Designing a minibinder for an Emticicia lipocalin-like domain-containing protein

Target sequence: MKKLVVALGITIGLLSCQSDISPKKLIGEWSPTYEMQQKENGKWGKWVTINTLMALPNIEFKTSGAFLRDGKPGAECCSAGNKYTVKDKTIFFSDLKDCPNVSCVTGPQWTIYQLDSKVMVIGSAESRSKYLRVK

Starting binder sequence: GPVVKGKKAGDKDNPVDQDEVEKLVLEIKKENEDLIKNASPKDQKKKFEELKTKILKKAKDAGYVKVSVFPAPFFGYKLEYVAISIYEKEDSN

Folding the sequences together gives this model.
């Protein structure tokens, strides 16, 4: 009689890879608070309330990867595309609007400075804006 | 389109009358209508700086002492989305 001793080395794979930014928290509709910060001499200035000649749109990040402004495809020259992805603290836009001969302030990406269930702060290296979740 | 005030114009220690600020912003829009309509995409940055200069002068002539003008979030130099921060008037002190 041969006795088989099977040493079971069970390596439990660590399948839990968590990103630094959860795309779920970005999902939803966000309304502008009309509060902005600008960098002044390399430091973030005071939060200020702005007025604009035209209403700022709500923005929406859908689970499908679509980006919307006031329920319409969100592509805009120099600022956004109709689609987005997220990596780390950066929103990357694609499906861009064709805007020849336009001098752009920023490229097709935004930085996430704060993101929780209620508040989002996003912008560029020089300017950032606050949003509140609508839904 | 209509002028939309933010949730609060200025902060709690900045005693500006929001109706007066809205009136000023509407005057700026009306007085610069041709500049705003005629700014081609190629010229938008240059025309934005022209509009900014006019806004700063008009606000300061109206007695406002803390005024900032910059591009609104995510619209580049589109003139209709110029962001105007007004949070102190000399007469209110």
């Amino acid at each position: 009689m041969k006795k088989l001793v099977v040493a079971l080395g069970i390596t439990i794979g660590l399948l839990s890879c968590q990103s630094d930014i959860s795309p779920k928290k970005l999902i939803g509709e966000w309304s502008p608070t009309y509060e902005m910060q600008q960098k002044e001499n390399g430091k973030w200035g005071k939060w200020v309330t702005i007025n604009t000649l035209m209403a700022l749109p709500n923005i929406e990040f859908k689970t499908s990867g679509a980006f919307l402004r006031d329920g319409k495809p969100g592509a805009e020259c120099c600022s956004a595309g109709n689609k987005y992805t997220v990596k780390d603290k950066t929103i990357f836009f694609s499906d861009l609007k064709d805007c020849p001969n336009v001098s752009c302030v920023t490229g097709p990406q935004w930085t996430i400075y704060q993101l929780d269930s209620k508040v989002m702060v996003i912008g560029s290296a020089e300017s950032r804006s606050k949003y509140l979740r609508v839904k | 389109g209509p002028v939309v005030k933010g949730k609060k114009a200025g902060d709690k220690d900045n005693p500006v009358d929001q109706d007066e600020v809205e009136k000023l912003v509407l005057e700026i829009k009306k007085e610069n209508e041709d500049l705003i309509k005629n700014a081609s995409p190629k010229d938008q940055k240059k025309k934005f700086e022209e509009l900014k200069t006019k806004i700063l002068k008009k606000a300061k002539d109206a007695g406002y002492v803390k005024v900032s003008v910059f591009p609104a979030p995510f619209f580049g130099y589109k003139l209709e989305y110029v962001a105007i921060s007004i949070y102190e008037k000399e007469d209110s002190n």

The target is a lipocalin-like domain-containing protein from Emticicia, or possibly one domain of it. The 93-residue binder lays a strand and its adjoining loop along the target's Val48 to Met54, while the loop around binder Phe74 reaches toward target Ser79 and Trp110. Below, target residues are always identified as such, and all others belong to the binder.

Every structure and outcome here is computed, and none has been confirmed by experiment. Each candidate is compared with the parent sequence, meaning the best design so far.

1. The first candidate changes Phe74 to Tyr, Gly76 to Lys and Glu80 to Ala. Phe74 rests against target Trp110, Ile122, Gly123 and Tyr131, Gly76 grazes target Val105, and Glu80 pairs its backbone with target Leu53 and Met54. Is predicted binding up, down or flat? Result: Flat. Tyr74 adds hydrogen bonds to the backbone of target Ile122 and Gly123, Lys76 finds no lasting partner, and Ala80 keeps the pairing, which needs no glutamate side chain. The extra bonds bring no net benefit in this combination, and the parent sequence stays.

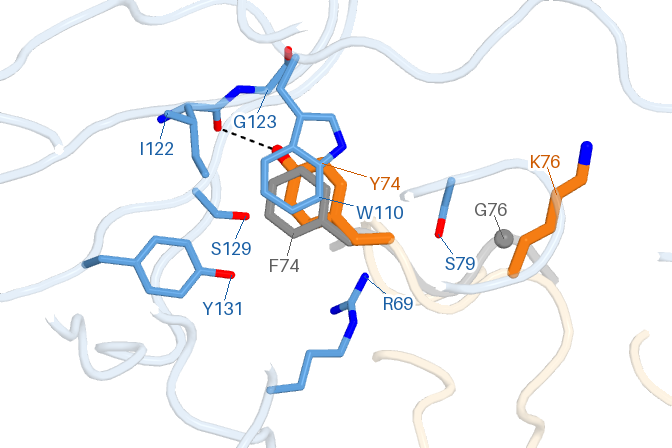
Phe74 to Tyr and Gly76 to Lys near target Trp110, Ile122 and Gly123, with old side chains gray, new ones orange and target residues blue. The close-ups each come from a single predicted structure, whose polar contacts are dashed; the text follows the consensus of the predictions, so the two can differ.

2. Pro73, which lies against target Met36, goes to Phe, and Ile84, whose backbone pairs with target Asn51, goes to Gly. What is the predicted effect on binding? Result: Strongly negative. Phe73 only brushes the target. Gly84 keeps its pairing, but Ser85 loses its hydrogen bond to target Thr49. Removing a proline and adding a glycine both free the backbone, which may loosen the binding segment. Neither mutation is kept.

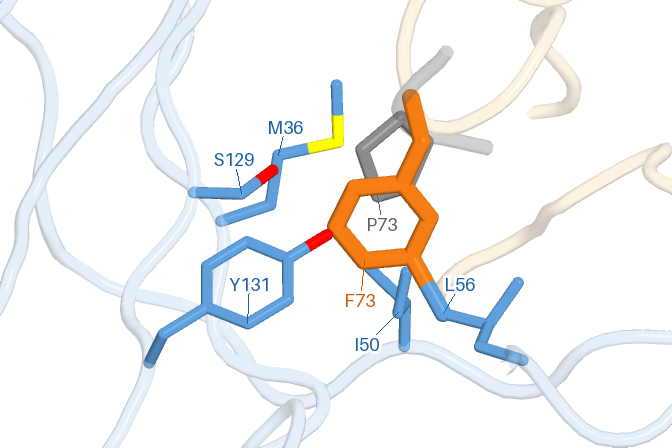
Pro73 to Phe, with target Met36, Ile50 and Leu56.

3. Ser85 touches target Val48 and hydrogen-bonds to the backbone of target Thr49. What is the expected affinity change for Ser85 to Asn? Result: A decrease. Asn85 still touches target Val48, but the hydrogen bond is gone. Both side chains are polar, yet the larger amide may fit this stretch less well than a compact hydroxyl. Serine stays.

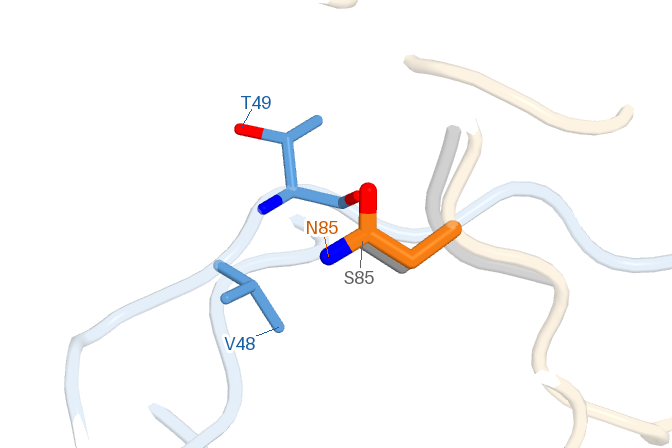
Ser85 to Asn beside target Val48 and Thr49.

4. This candidate combines Gly1 to Gln, Val21 to Leu and Lys42 to Tyr. Gly1 has no stable contact, while Val21 and Lys42 skim target Asn51 and Asn101, respectively. How would you summarise the modelled consequence? Result: Essentially unaltered binding. Gln1 pairs its backbone with target Ala55, and Tyr42 hydrogen-bonds to target Asn101. Meanwhile, Glu80 and Ser85 lose hydrogen bonds to target Leu53 and Thr49, so gains and losses may cancel. The parent sequence is unchanged.

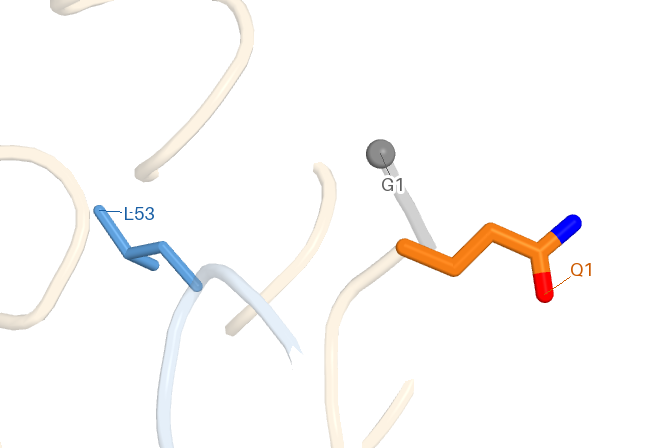
Gly1 to Gln, shown with target Leu53.

5. Next come Pro2 to Val, Pro41 to Asn and Ile84 to His. Pro2 lightly touches target Leu53, Pro41 grazes target Asn101 and Val102, and Ile84 pairs with the backbone of target Asn51. Does computed binding go up, go down or stay flat? Result: Down. Val2, Asn41 and His84 settle against target Leu53, Val102 and Asn51, respectively, and the backbone pairing survives. These added contacts do not explain the decline, and the candidate is dropped.

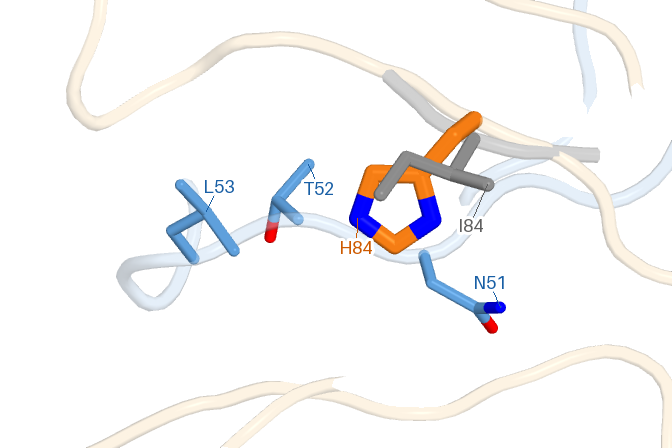
Ile84 to His alongside target Asn51, Thr52 and Leu53.

6. Gly6 makes glancing contact with target Thr33, Tyr34, Thr49 and Ile50, and Phe75 sits on target Leu56 and Pro57. What is the predicted effect of Gly6 to Ser with Phe75 to Tyr? Result: Positive. Tyr75 keeps the ring's contacts and also leans on and hydrogen-bonds to target Arg69, while Ser6 only skims target Thr49. Tyrosine plausibly suits a nonpolar patch bordered by arginine, although the two mutations are not tested separately. Both enter the parent sequence.

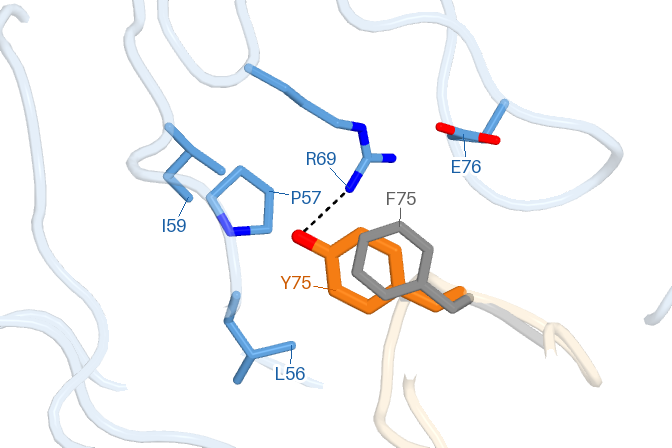
Phe75 to Tyr, with target Leu56, Pro57 and Arg69.

7. Ile84 holds target Asn51 through its backbone. What affinity change is expected from Ile84 to Leu alone? Result: A decrease. Leu84 preserves that pairing, but contacts shift elsewhere: Lys29 lets go of target Leu53 as Val25 engages it, and Phe70 leaves target Gln38. Isoleucine branches next to the backbone and favors a strand shape. Glycine, histidine and leucine all lack that branch, which may be why no candidate carrying them here fares well. Ile84 is retained.

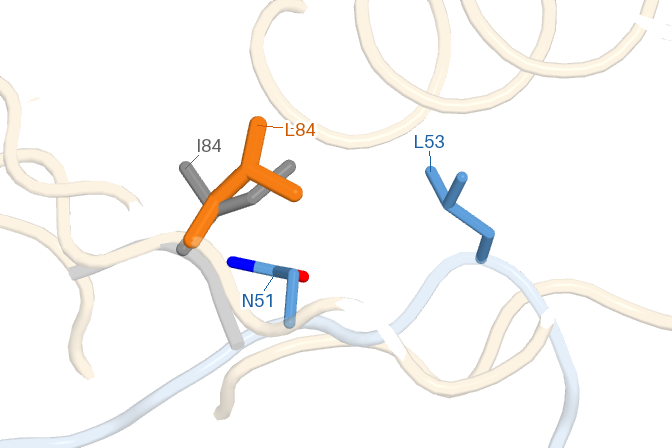
Ile84 to Leu next to target Asn51 and Leu53.

8. Here Val25 goes to Arg and Phe74 to Asp. Val25 rests on target Asn51, and the Phe74 ring on target Trp110, Ile122 and Gly123. What is the modelled consequence for binding? Result: Greatly reduced binding. Arg25 hydrogen-bonds to the backbone of target Leu53, and Asp74 to target Ser129 and Tyr131. Stripping water from a carboxylate beside target Trp110 may cost more than those bonds repay, though Arg25 could share the blame. Both are discarded.

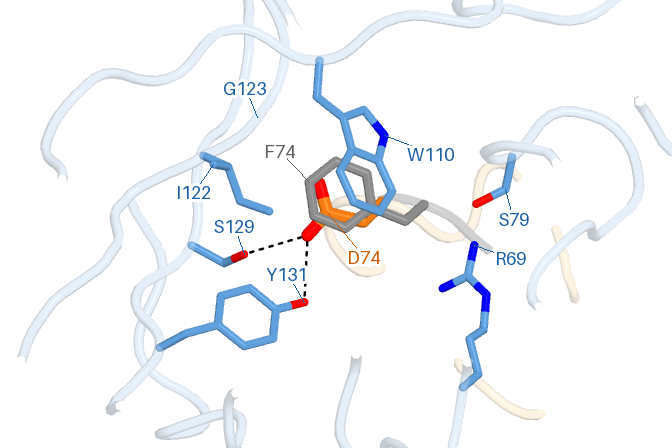
Phe74 to Asp among target Trp110, Ser129 and Tyr131.

9. Consider Lys7 to Ile, Val25 to Ser and Tyr75 to Arg. Lys7 brushes target Thr49, Val25 contacts target Asn51, and Tyr75 engages target Leu56, Pro57 and Arg69. Up, down or flat for predicted binding? Result: Sharply down. Ile7 picks up target Asn51 as Ser25 leaves it. Arg75 forms a salt bridge with target Glu76, but loses target Leu56 and sits near the like charge of target Arg69. Repulsion and lost packing may together outweigh the bridge. The parent sequence stands.

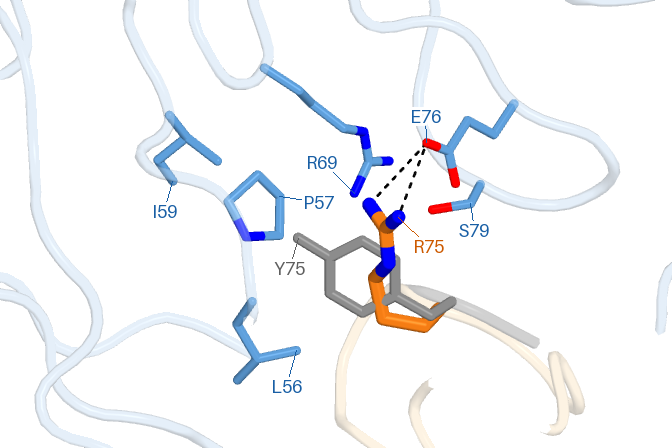
Tyr75 to Arg, with target Pro57, Arg69 and Glu76.

10. This candidate carries Phe70 to Gln, Lys78 to Asn and Ser85 to Asn. Phe70 covers target Met36, Gln38 and Ile50, Lys78 forms a salt bridge with target Glu76, and Ser85 now only grazes target Val48 to Ile50. What is the computed effect on binding? Result: Strongly negative. Gln70 trades the ring's packing for a hydrogen bond to target Gln38, Asn78 loses the bridge, and Asn85 makes only faint contact. Either loss could add to the harm Asn85 does alone. Nothing is carried forward.

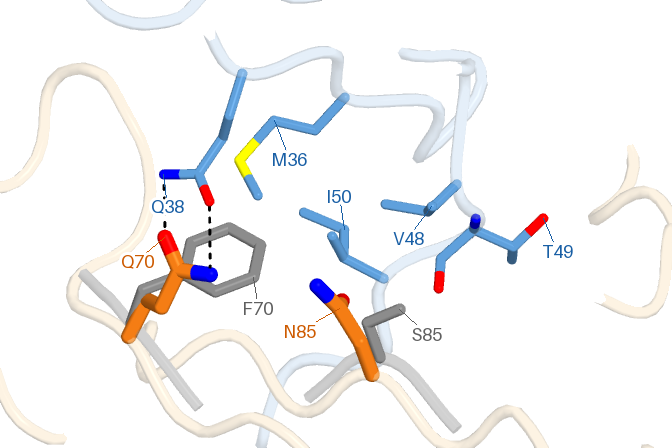
Phe70 to Gln and Ser85 to Asn near target Met36, Gln38, Val48 and Ile50.

11. Phe70 to Gln and Ser85 to Asn now come with Phe74 to Gly. The first two start from the same contacts as before, and Phe74 lies against target Trp110, Ile122 and Gly123. What is the expected affinity change? Result: A decrease. Gln70 touches target Met36 and Asn85 touches target Val48. Gly74 gives up the ring contacts, but its backbone hydrogen-bonds to target Arg69 and Ser79. Asn85 alone might account for the decline, so the cost of the missing rings is unclear. The candidate is set aside.

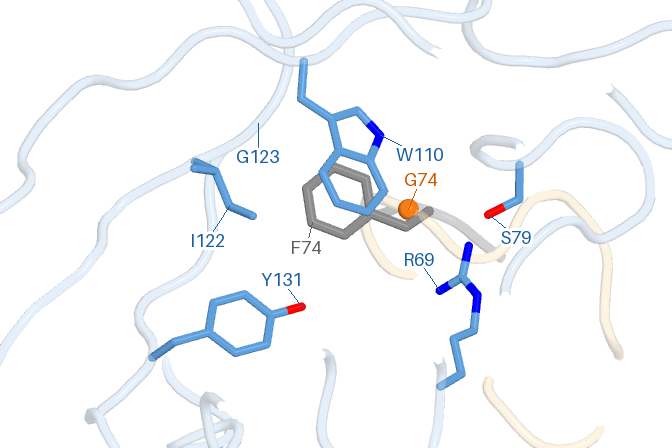
Phe74 to Gly, with target Arg69, Ser79 and Trp110.

12. Gln44, in the binder's second helix, has no persistent contact with the target. How would you summarise the predicted consequence of Gln44 to Arg? Result: Essentially unaltered binding. The longer side chain just reaches target Cys77, probably too lightly to matter, and its charge finds no partner on the target. Gln44 stays.

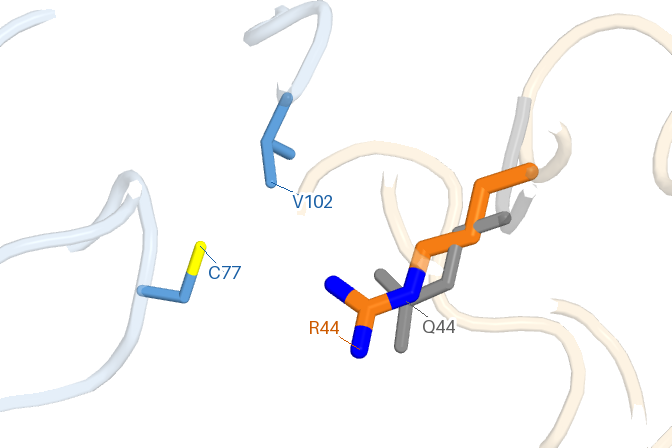
Gln44 to Arg, shown with target Cys77 and Val102.

13. Ser68, in the binder's first strand, also makes no lasting target contact. Is modelled binding up, down or flat after Ser68 to Lys? Result: Up. Lys68 forms a salt bridge with target Glu40, and the Phe74 backbone gains a hydrogen bond to target Arg69. Lysine likely helps because it has the length and the positive charge to engage an acid beyond serine's reach. The mutation joins the parent sequence.

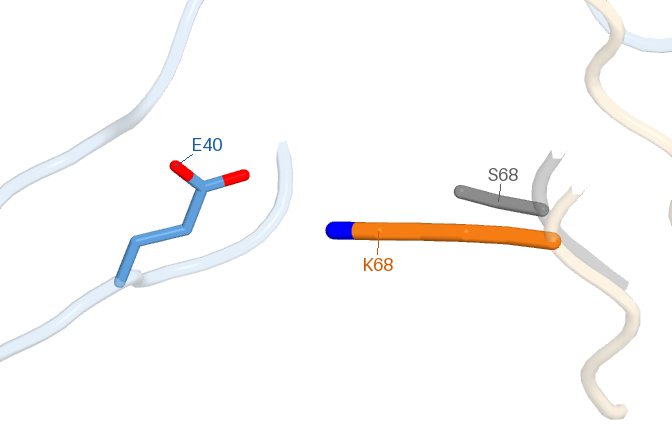
Ser68 to Lys beside target Glu40.

14. Phe70 to Gln, Phe74 to Gly and Ser85 to Asn return, this time with Lys68 present. Phe70 still covers the patch around target Met36, Phe74 the one around target Trp110, and Ser85 skims target Val48 to Ile50. What is the predicted effect on binding? Result: Strongly negative. Gln70 contacts target Met36 and Gln38, Gly74 keeps its backbone bonds, and Asn85 hardly engages. Elsewhere, Tyr75 loses its hydrogen bond to target Arg69, which may contribute. The trio is again rejected.

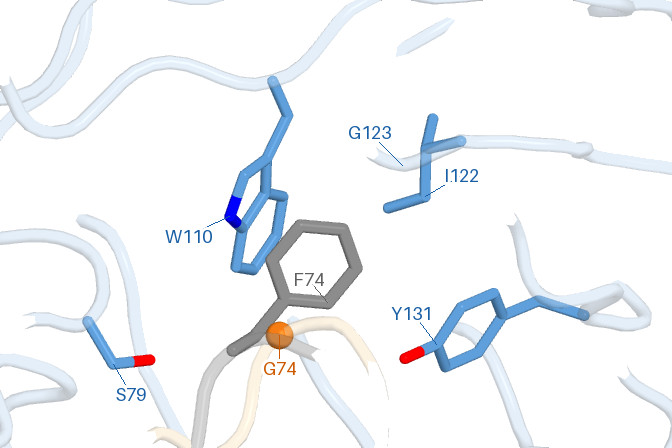
Phe74 to Gly near target Ser79, Trp110 and Tyr131.

15. Ser85 to Asn is now tried by itself on this parent sequence, where the serine only lightly touches target Val48, Thr49 and Ile50. What affinity change is expected? Result: A large decrease. Asn85 presses against target Val48 and Ile50, while Lys45 and Tyr77 lose target Ser103 and Pro71 loses target Val105. Serine has no steady hydrogen bond to lose here, so asparagine's bulk may instead be shifting how the binder sits. This mutation could by itself explain the preceding result. Serine stays.

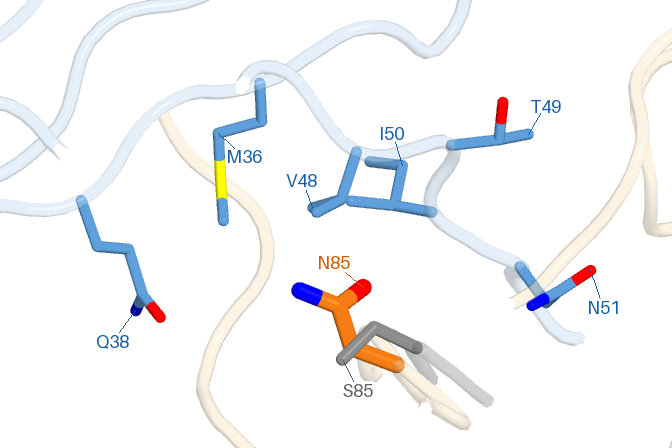
Ser85 to Asn, with target Val48, Thr49 and Ile50.

16. This candidate joins Phe70 to Gln and Phe74 to Gly with Ala72 to His. The two rings occupy their patches around target Met36 and Trp110, while Ala72, in the loop between them, has no steady contact. What is the modelled consequence? Result: Enhanced binding. Gln70 lies against target Met36 and Gln38, His72 reaches target Leu56, and Gly74 keeps its backbone bonds. Pro73 gains target Ser127 and Arg128, and Pro41 gains target Cys77. The contacts with target Ser103 and Val105 vanish here too, so they seem dispensable. Glycine may let the loop reseat while histidine supplies new packing, but no single mutation can be credited. All three are kept.

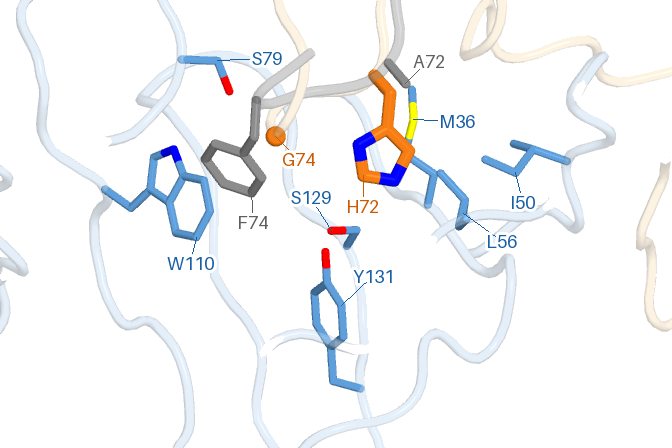
Phe74 to Gly and Ala72 to His, with target Leu56, Ser79 and Trp110.

17. Leu79, in the binding loop, grazes target Leu53, and Tyr87, in the second strand, rests on target Val48. Is predicted binding up, down or flat after Leu79 to Arg and Tyr87 to Phe? Result: Sharply down. The binder can no longer be placed reliably on the target, so contacts cannot show whether the added charge or the missing hydroxyl is responsible. Neither mutation is adopted.

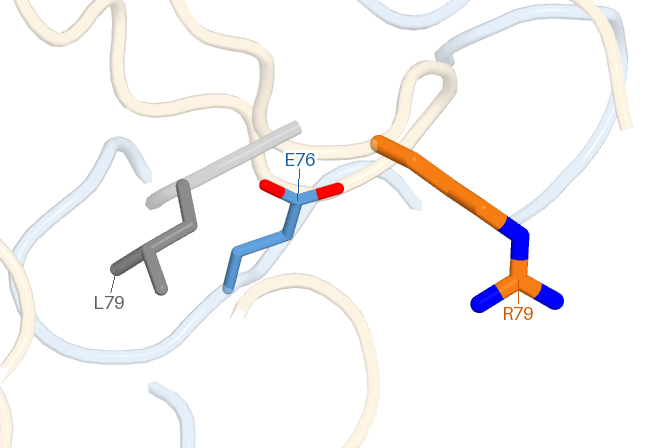
Leu79 to Arg near target Glu76, with the candidate overlaid on the parent's pose.

18. Pro73 nestles against target Met36, Ser127 and Arg128, and Ser85 once more hydrogen-bonds to the backbone of target Thr49. What is the computed effect of Pro73 to Tyr with Ser85 to Tyr? Result: Strongly negative. The modelled complex is too uncertain for new contacts to be read. Both sites may lack room for a large ring, in keeping with the earlier Phe73 and Asn85 candidates. The parent sequence stands.

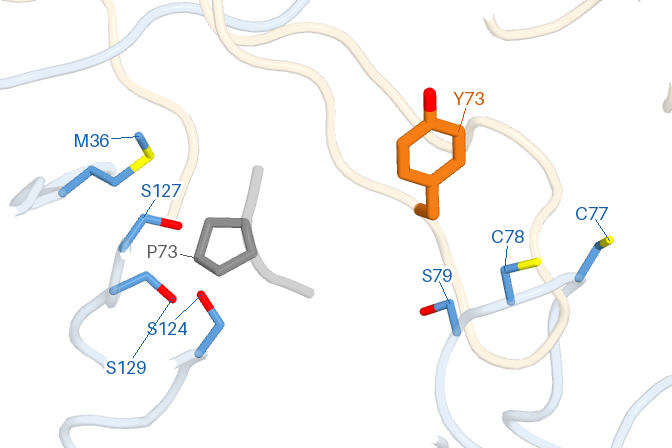
Pro73 to Tyr overlaid on the parent's pose, with target Met36, Ser79 and Ser127.

The best design overall is candidate 16, which carries Gly6 to Ser, Ser68 to Lys, Phe70 to Gln, Ala72 to His, Phe74 to Gly and Phe75 to Tyr. It is predicted to bind far better than the starting design, and its interface is modelled with confidence.

Final binder sequence: GPVVKSKKAGDKDNPVDQDEVEKLVLEIKKENEDLIKNASPKDQKKKFEELKTKILKKAKDAGYVKVKVQPHPGYGYKLEYVAISIYEKEDSN

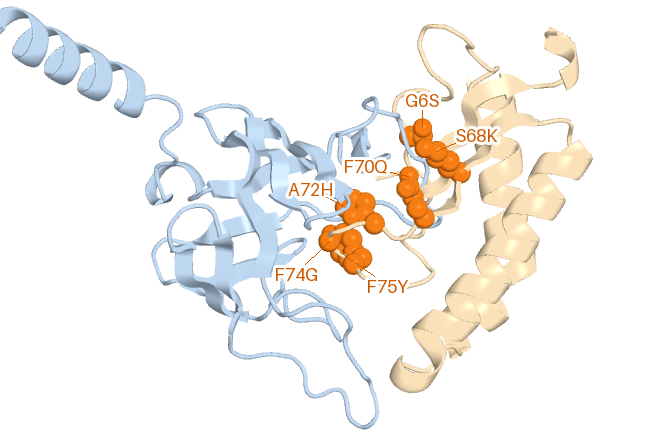
The whole final complex, with the target pale blue, the binder pale orange and side chains that differ from the start as orange spheres.

The predictions favor a binder whose residues 80 to 85 run along target Thr49 to Met54, held largely by backbone hydrogen bonds. Side chains still matter there: position 84 does best with strand-friendly isoleucine and position 85 with small, polar serine. Around them, Tyr81, Val82, Ala83 and Tyr87 cover nonpolar target residues such as Met54, Leu53, Ile50 and Val48.

In the preceding loop, the predictions favor compact Pro73 against target Met36, and Tyr75, whose ring and hydroxyl suit target Leu56, Pro57 and Arg69. Position 74 bonds to target Arg69 and Ser79 through its backbone and can do without a ring when Gly74 comes with Gln70 and His72, a set best kept together. Complementary charges complete the interface, with Lys68, Lys78 and Asp11 facing target Glu40, Glu76 and Lys46, respectively.

The clearest things to avoid are Asn85 and Leu84, each of which lowers predicted binding on its own. Aromatic rings at 73, an acid at 74, arginine at 75 or 79, and replacements for Val25 or Lys78 also look unfavorable, though they appear only alongside other mutations.